An aromatic ring, a phenylalanine on a β-strand, lay at the centre of the modelled site on the target, the ATP synthase epsilon chain from Actinomycetes. The binder was a nanobody, numbered here sequentially along its chain. All structures and binding effects below were predicted by computation, and none was measured in a laboratory.

Target sequence: MAALHVELVSAERQVWAGGASRLSVRTVEGELGVMPGHEPLLAVLADGEVRITATEGESLTAVVSGGFVSVDHDRAVVVAEDVDVQGAAGSASR

Starting nanobody: QLQLVESGGGLVQAGGSMRLSCAASGFTLDNLVGWHRQAPGKQRELVAKIVLGRISYDDSVKGRFTISRDNTKNTVYLQMNSLKVEDTAVYYCAADHVSGTRAAFYWGQGTQVTVSS

A model of the two together, with the target as the first chain:
């Protein structure tokens, strides 16, 4: 099964890492959805939401400010200075 | 070993100029480079950054400070003009490094800038 490997990193820590079926971000050029097979991409992030749909485990929604997204060969790295993880989107509060 | 090393700080009179440098070793400066500062008793604050060629400044330094980079020297600079006493702080550079599946921020040790009246 195809999966995107996603890593979300803030200035302080690695916020999330794992396999995902989709990564959604807001770039300065507009909203962007990334799935496995996506062409190489490097883009500046606007302030806004990052959504990661995990293939296993907990998905993530966060608000980020400052940074970029890099996609290559089914790997996506989101680097942002500030990352504010939103409340749980699934069944668990943790 | 991966590190960022700041230089160029020191004592300067108000109204003067100073240029800070930050050299990366062990990795190549890439997508995000920036300068932050921390004054005594205050939180670290952004001064200037370059993200994929897009330059941003804190309002307090616009028109006085200029960030630039020289990729042939693997170095980022901060030119500071019309310095004010409130610019006194330890200045830190920051940069990302992405290697394979890992990404991290690196911070320098800082360089002291003291502006006297």

Every substitution was in the binder, and each mutant was compared with the parent sequence, the best design up to that point.

## Mutant 1: D96F+F105M

In CDR3, binder D96 rested against target F68, while binder F105 covered target S10, A11, V79, A80 and E81. The double substitution gave a loss in predicted affinity. No reliable pose emerged, and neither change could be blamed alone.

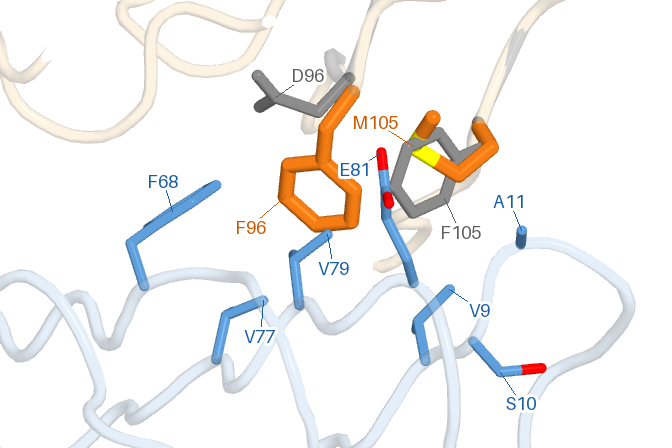
D96F+F105M overlaid on the parent pose near target F68 and V79, with old side chains gray, new ones orange and target residues blue. Only one of the repeated predictions is pictured each time, with dashes for its possible hydrogen bonds; the discussion ignores those that don't recur across predictions.

## Mutant 2: T101V

Binder T101, in CDR3, lay against target H5 and R75. Relative to the parent sequence, T101V made an equivalent predicted binder and was not kept. Valine only grazed target E7 and R75, suggesting that the threonine's packing contributed little.

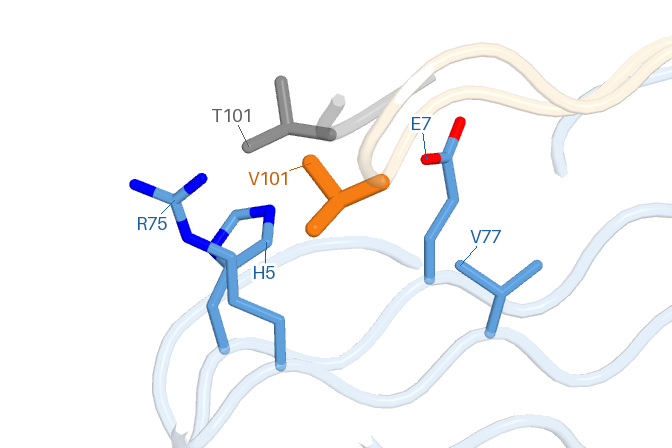
T101V beside target H5, E7 and R75.

## Mutant 3: A103H

Binder A103, in CDR3, touched target V9 and hydrogen-bonded through its backbone to target E7. Predicted binding with A103H worsened. The complex could not be modelled with confidence; perhaps an imidazole ring needed more room than this close approach allowed.

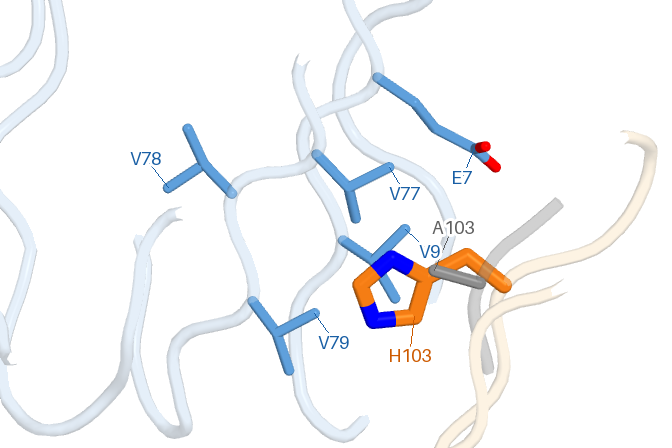
A103H overlaid on the parent pose near target E7, V9 and V77.

## Mutant 4: F105W

Binder F105 spanned target S10, A11 and V79 to E81. After F105W, computed binding deteriorated. No dependable pose was found, but the larger indole may have fitted poorly where a phenyl ring had sat.

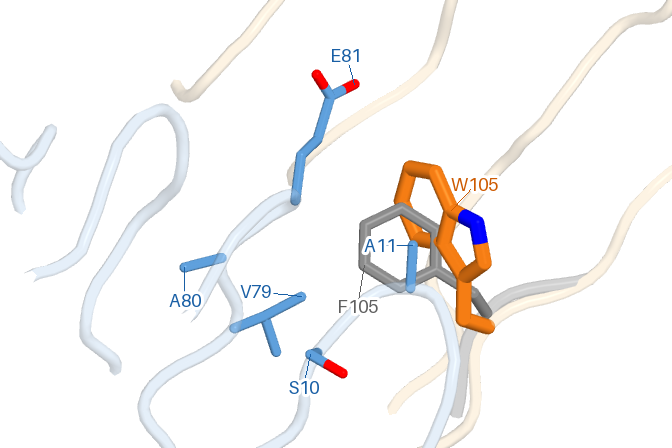
F105W overlaid on the parent pose near target S10, A11 and V79.

## Mutant 5: R54V

Binder R54, in CDR2, only brushed target V28 and V44. R54V brought a loss in predicted affinity. The binder's placement became uncertain, which such light contacts did not explain.

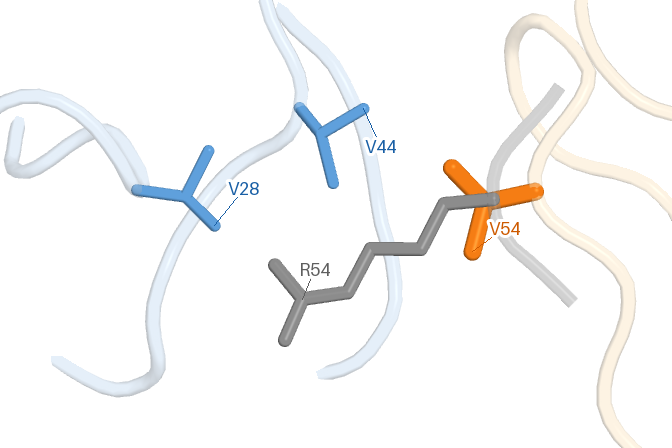
R54V beside target V28 and V44.

## Mutant 6: N31Y

Binder N31, in CDR1, sat against target L42 and F68. N31Y made a poorer predicted binder than the parent sequence, with no convincing pose. Hydrophobic neighbours can suit a ring, but here there may have been too little space.

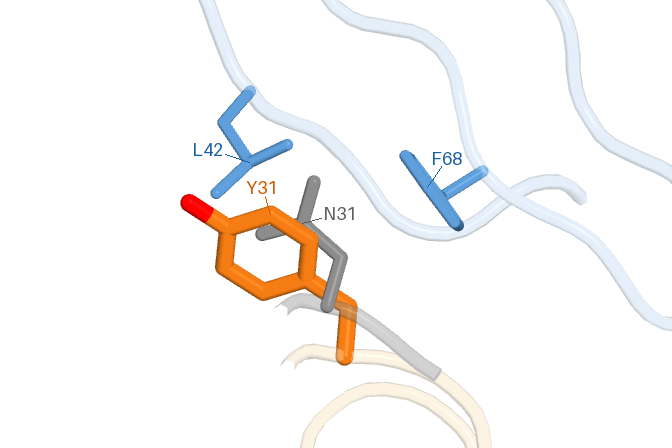
N31Y beside target L42 and F68.

## Mutant 7: R102Y

Binder R102, in CDR3, made only glancing contact with target E7. Modelled binding with R102Y worsened. No reliable complex remained, and the old contact offered little explanation.

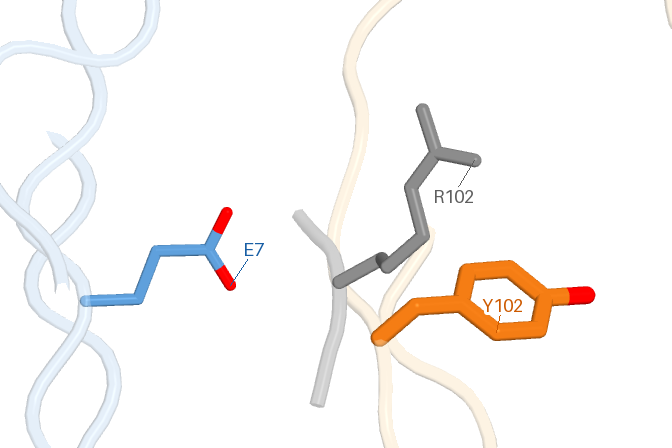
R102Y overlaid on the parent pose near target E7.

## Mutant 8: L32Y+T101E

Binder L32, in CDR1, leaned on target F68, and binder T101 on target H5 and R75. After L32Y+T101E, predicted binding improved, and both substitutions entered the parent sequence.

Y32 kept the contact with target F68 and added packing and a hydrogen bond to target E81, whereas E101 scarcely reached target R75. Binder K49 also gained packing against E81, as binder F105 lost it. Tyrosine plausibly suited an aromatic residue next to a carboxylate, although this pair alone could not assign the credit.

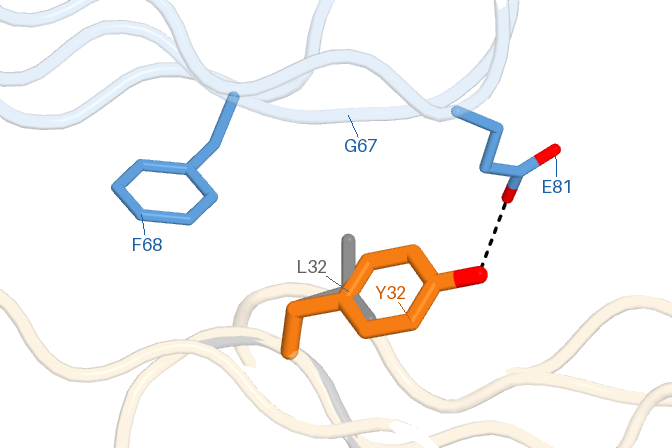
L32Y beside target G67, F68 and E81.

## Mutant 9: Y32I

Binder Y32 now linked target F68 and E81. Y32I led to a loss in predicted affinity. Isoleucine retained F68 but neither touched nor hydrogen-bonded to E81, suggesting that hydrophobic contact met only part of this position's needs.

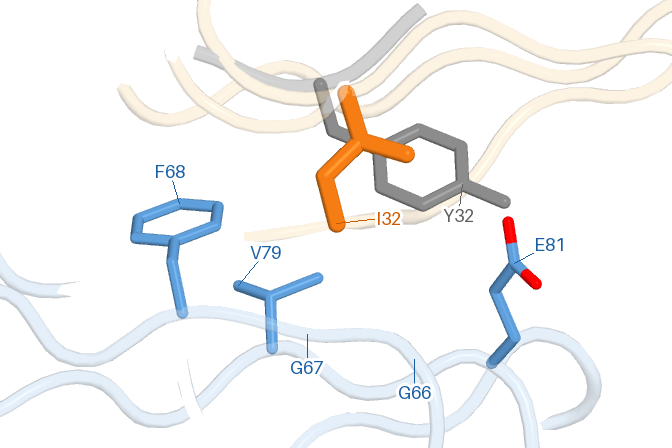
Y32I beside target F68, V79 and E81.

## Mutant 10: S99Q

The backbone of binder S99, in CDR3, hydrogen-bonded to target R75. Relative to the parent sequence, S99Q made a poorer predicted binder. Glutamine held no consistent target contact. The small serine may have supported a loop shape that presented its backbone to the arginine.

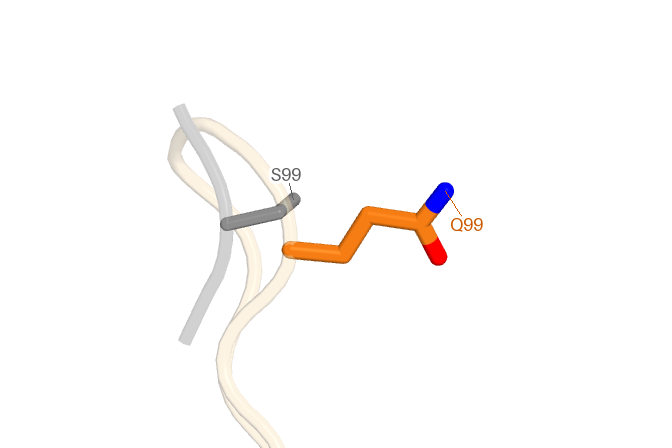
S99Q, with no target residue near enough to be drawn.

## Mutant 11: R102S

In this parent sequence, binder R102 also made a backbone hydrogen bond to target R75. Predicted binding with R102S improved, and the substitution was carried forward. Serine kept that bond and no contacts were gained, so contacts did not explain the result. Removing bulk and positive charge near the target arginine may have helped.

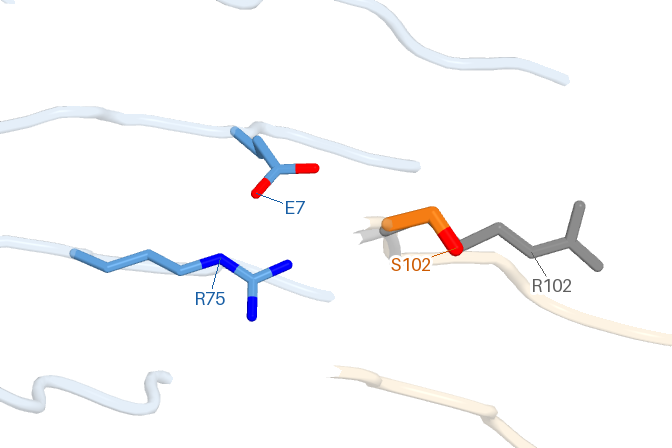
R102S beside target E7 and R75.

## Mutant 12: S99E+A103V

Binder S99 bonded through its backbone to target R75, while binder A103 now only skimmed target E7, V9, R75 and V77. After S99E+A103V, computed binding deteriorated sharply. V103 settled against target V77, but E99 had no stable contact, and binder S102 also lost its bond to R75. Either substitution might have disturbed the loop.

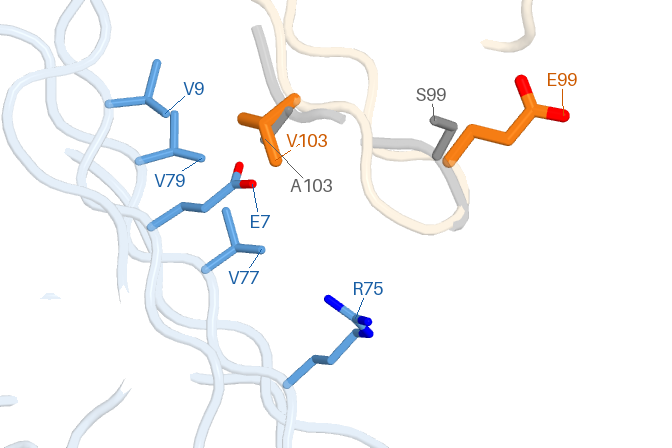
S99E+A103V with target E7, V9, R75 and V77.

## Mutant 13: Y32W+D96V

Binder Y32 and D96 both touched target F68, and Y32 also engaged target E81. Y32W+D96V produced a loss in predicted affinity. Tryptophan preserved the tyrosine's contacts, including the hydrogen bond, and valine added target V79. However, binder S99 and S102 lost their bonds to target R75, which may have outweighed the extra packing.

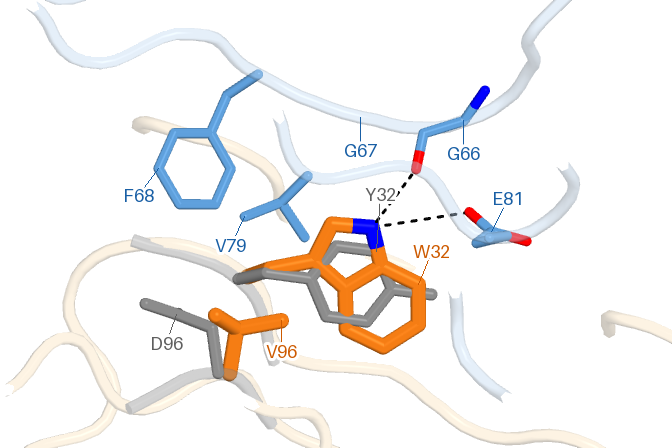
Y32W+D96V beside target F68, V79 and E81.

## Mutant 14: D96V

Binder D96 placed a charged side chain against target F68. On its own, D96V made a better predicted binder than the parent sequence and was retained. Valine contacted both target F68 and V79, and binder A103 regained its backbone bond to target E7. A compact hydrocarbon probably suited this nonpolar patch better than a carboxylate, which is costly to bury. The comparison also pointed to tryptophan as the liability in the preceding pair.

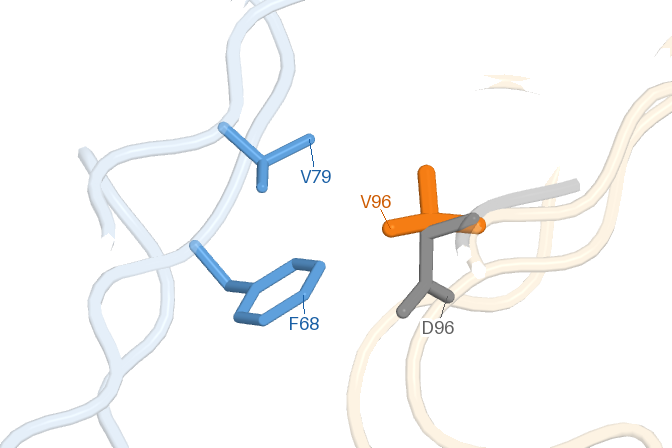
D96V beside target F68 and V79.

## Mutant 15: F105L

Binder F105 lay across target S10, A11, V79, A80 and E81. Predicted binding with F105L worsened greatly, leaving no trustworthy pose. Since the larger tryptophan had also fared poorly, this surface seemed to prefer the size and flat shape of phenylalanine.

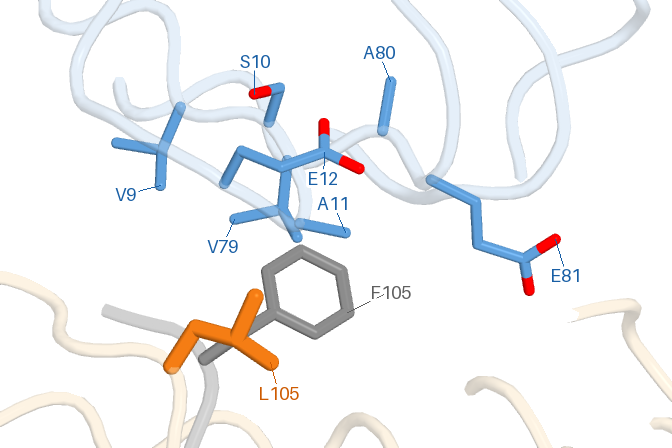
F105L overlaid on the parent pose near target S10, A11, V79 and A80.

## Mutant 16: L52Y

Binder L52, in CDR2, nestled among target L42, A43, V44 and F68. After L52Y, modelled binding deteriorated markedly. Tyrosine lost A43, and the CDR3 backbone bonds to target R75 and E7 disappeared. A bulky ring here may have shifted the whole binder.

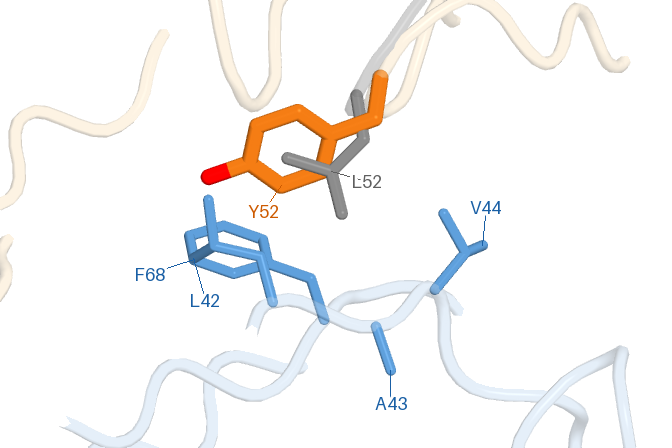
L52Y beside target L42, A43, V44 and F68.

## Mutant 17: L52M

Binder L52 joined the target's L42 to V44 stretch with F68. L52M caused a large loss in predicted affinity. Methionine kept that stretch but lost F68, and hydrogen bonds from binder S102 and W107 vanished. With tyrosine also disfavored, leucine's compact branched shape appeared to matter beyond its hydrophobicity.

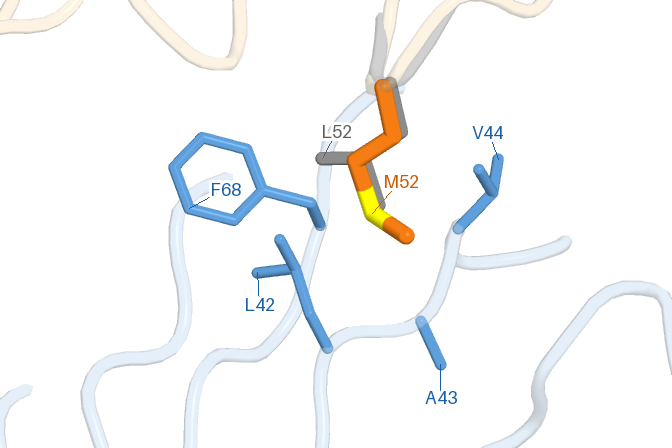
L52M beside target L42, A43, V44 and F68.

## Mutant 18: Y32F

Binder Y32 pressed against target F68 and E81 and hydrogen-bonded to the latter. Relative to the parent sequence, Y32F made a far poorer predicted binder. Phenylalanine touched both residues but could not form the bond. Because only the hydroxyl had been removed, this was the clearest evidence for its importance.

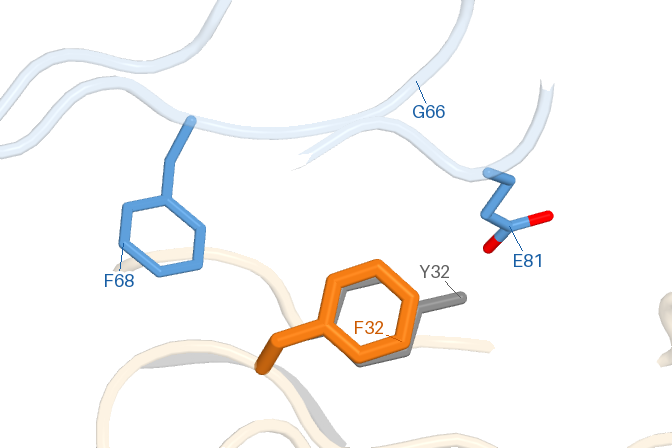
Y32F beside target G66, F68 and E81.

## Mutant 19: K49S

Binder K49, in CDR2, lay against target E81 and formed a salt bridge with it. Predicted binding with K49S worsened severely. Serine hardly reached E81, and binder Y32 lost its packing on target F68. The lysine probably supplied a complementary charge and helped seat neighbouring contacts.

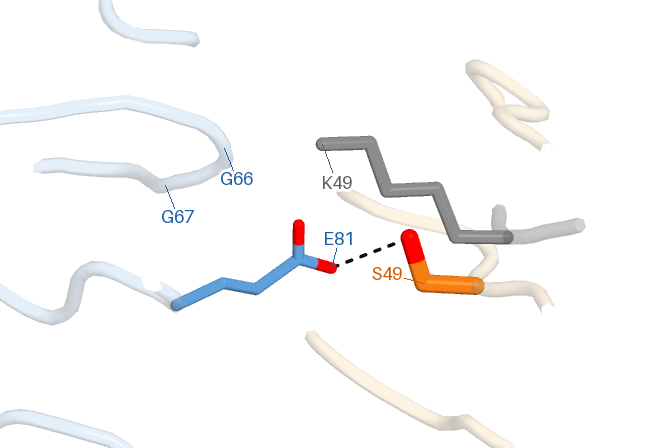
K49S beside target G66, G67 and E81.

## The best design and the target's preferences

Mutant 14, carrying L32Y+D96V+T101E+R102S relative to the start, ranked highest. Its predicted binding was far better than that of the starting nanobody, and its interface was modelled with moderate confidence.

Final sequence: QLQLVESGGGLVQAGGSMRLSCAASGFTLDNYVGWHRQAPGKQRELVAKIVLGRISYDDSVKGRFTISRDNTKNTVYLQMNSLKVEDTAVYYCAAVHVSGESAAFYWGQGTQVTVSS

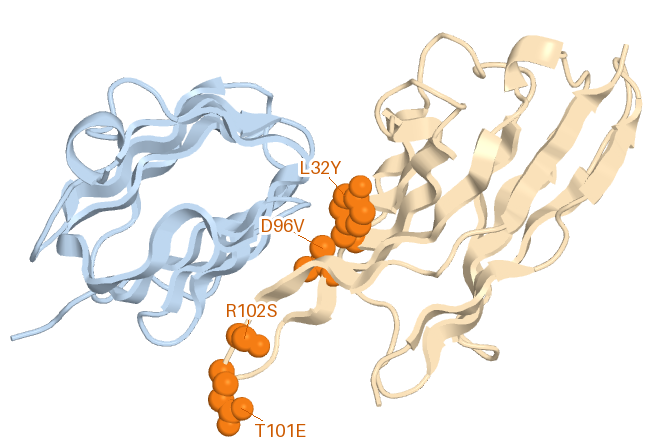
The final complex, with the target pale blue, the binder pale orange and the side chains that differ from the start as orange spheres.

The predictions favored closely fitted nonpolar side chains around target F68: leucine at binder position 52 and valine at 96, with phenylalanine at 105 covering the neighbouring surface. Target E81 was best served by two binder partners, a positively charged lysine at 49 and a tyrosine at 32, whose ring also met F68. In CDR3, the small residues S99, S102 and A103 were favored, offering backbone hydrogen bonds to target R75 and E7, while binder position 101 appeared more tolerant.

The predictions argued against bulky rings at binder positions 31, 52, 102 and 103, tryptophan at 32 or 105, a longer side chain at 99, and valine at 54. Among single substitutions, the largest predicted losses came from removing the binder's Y32 hydroxyl, K49 charge or F105 ring, or from reshaping L52.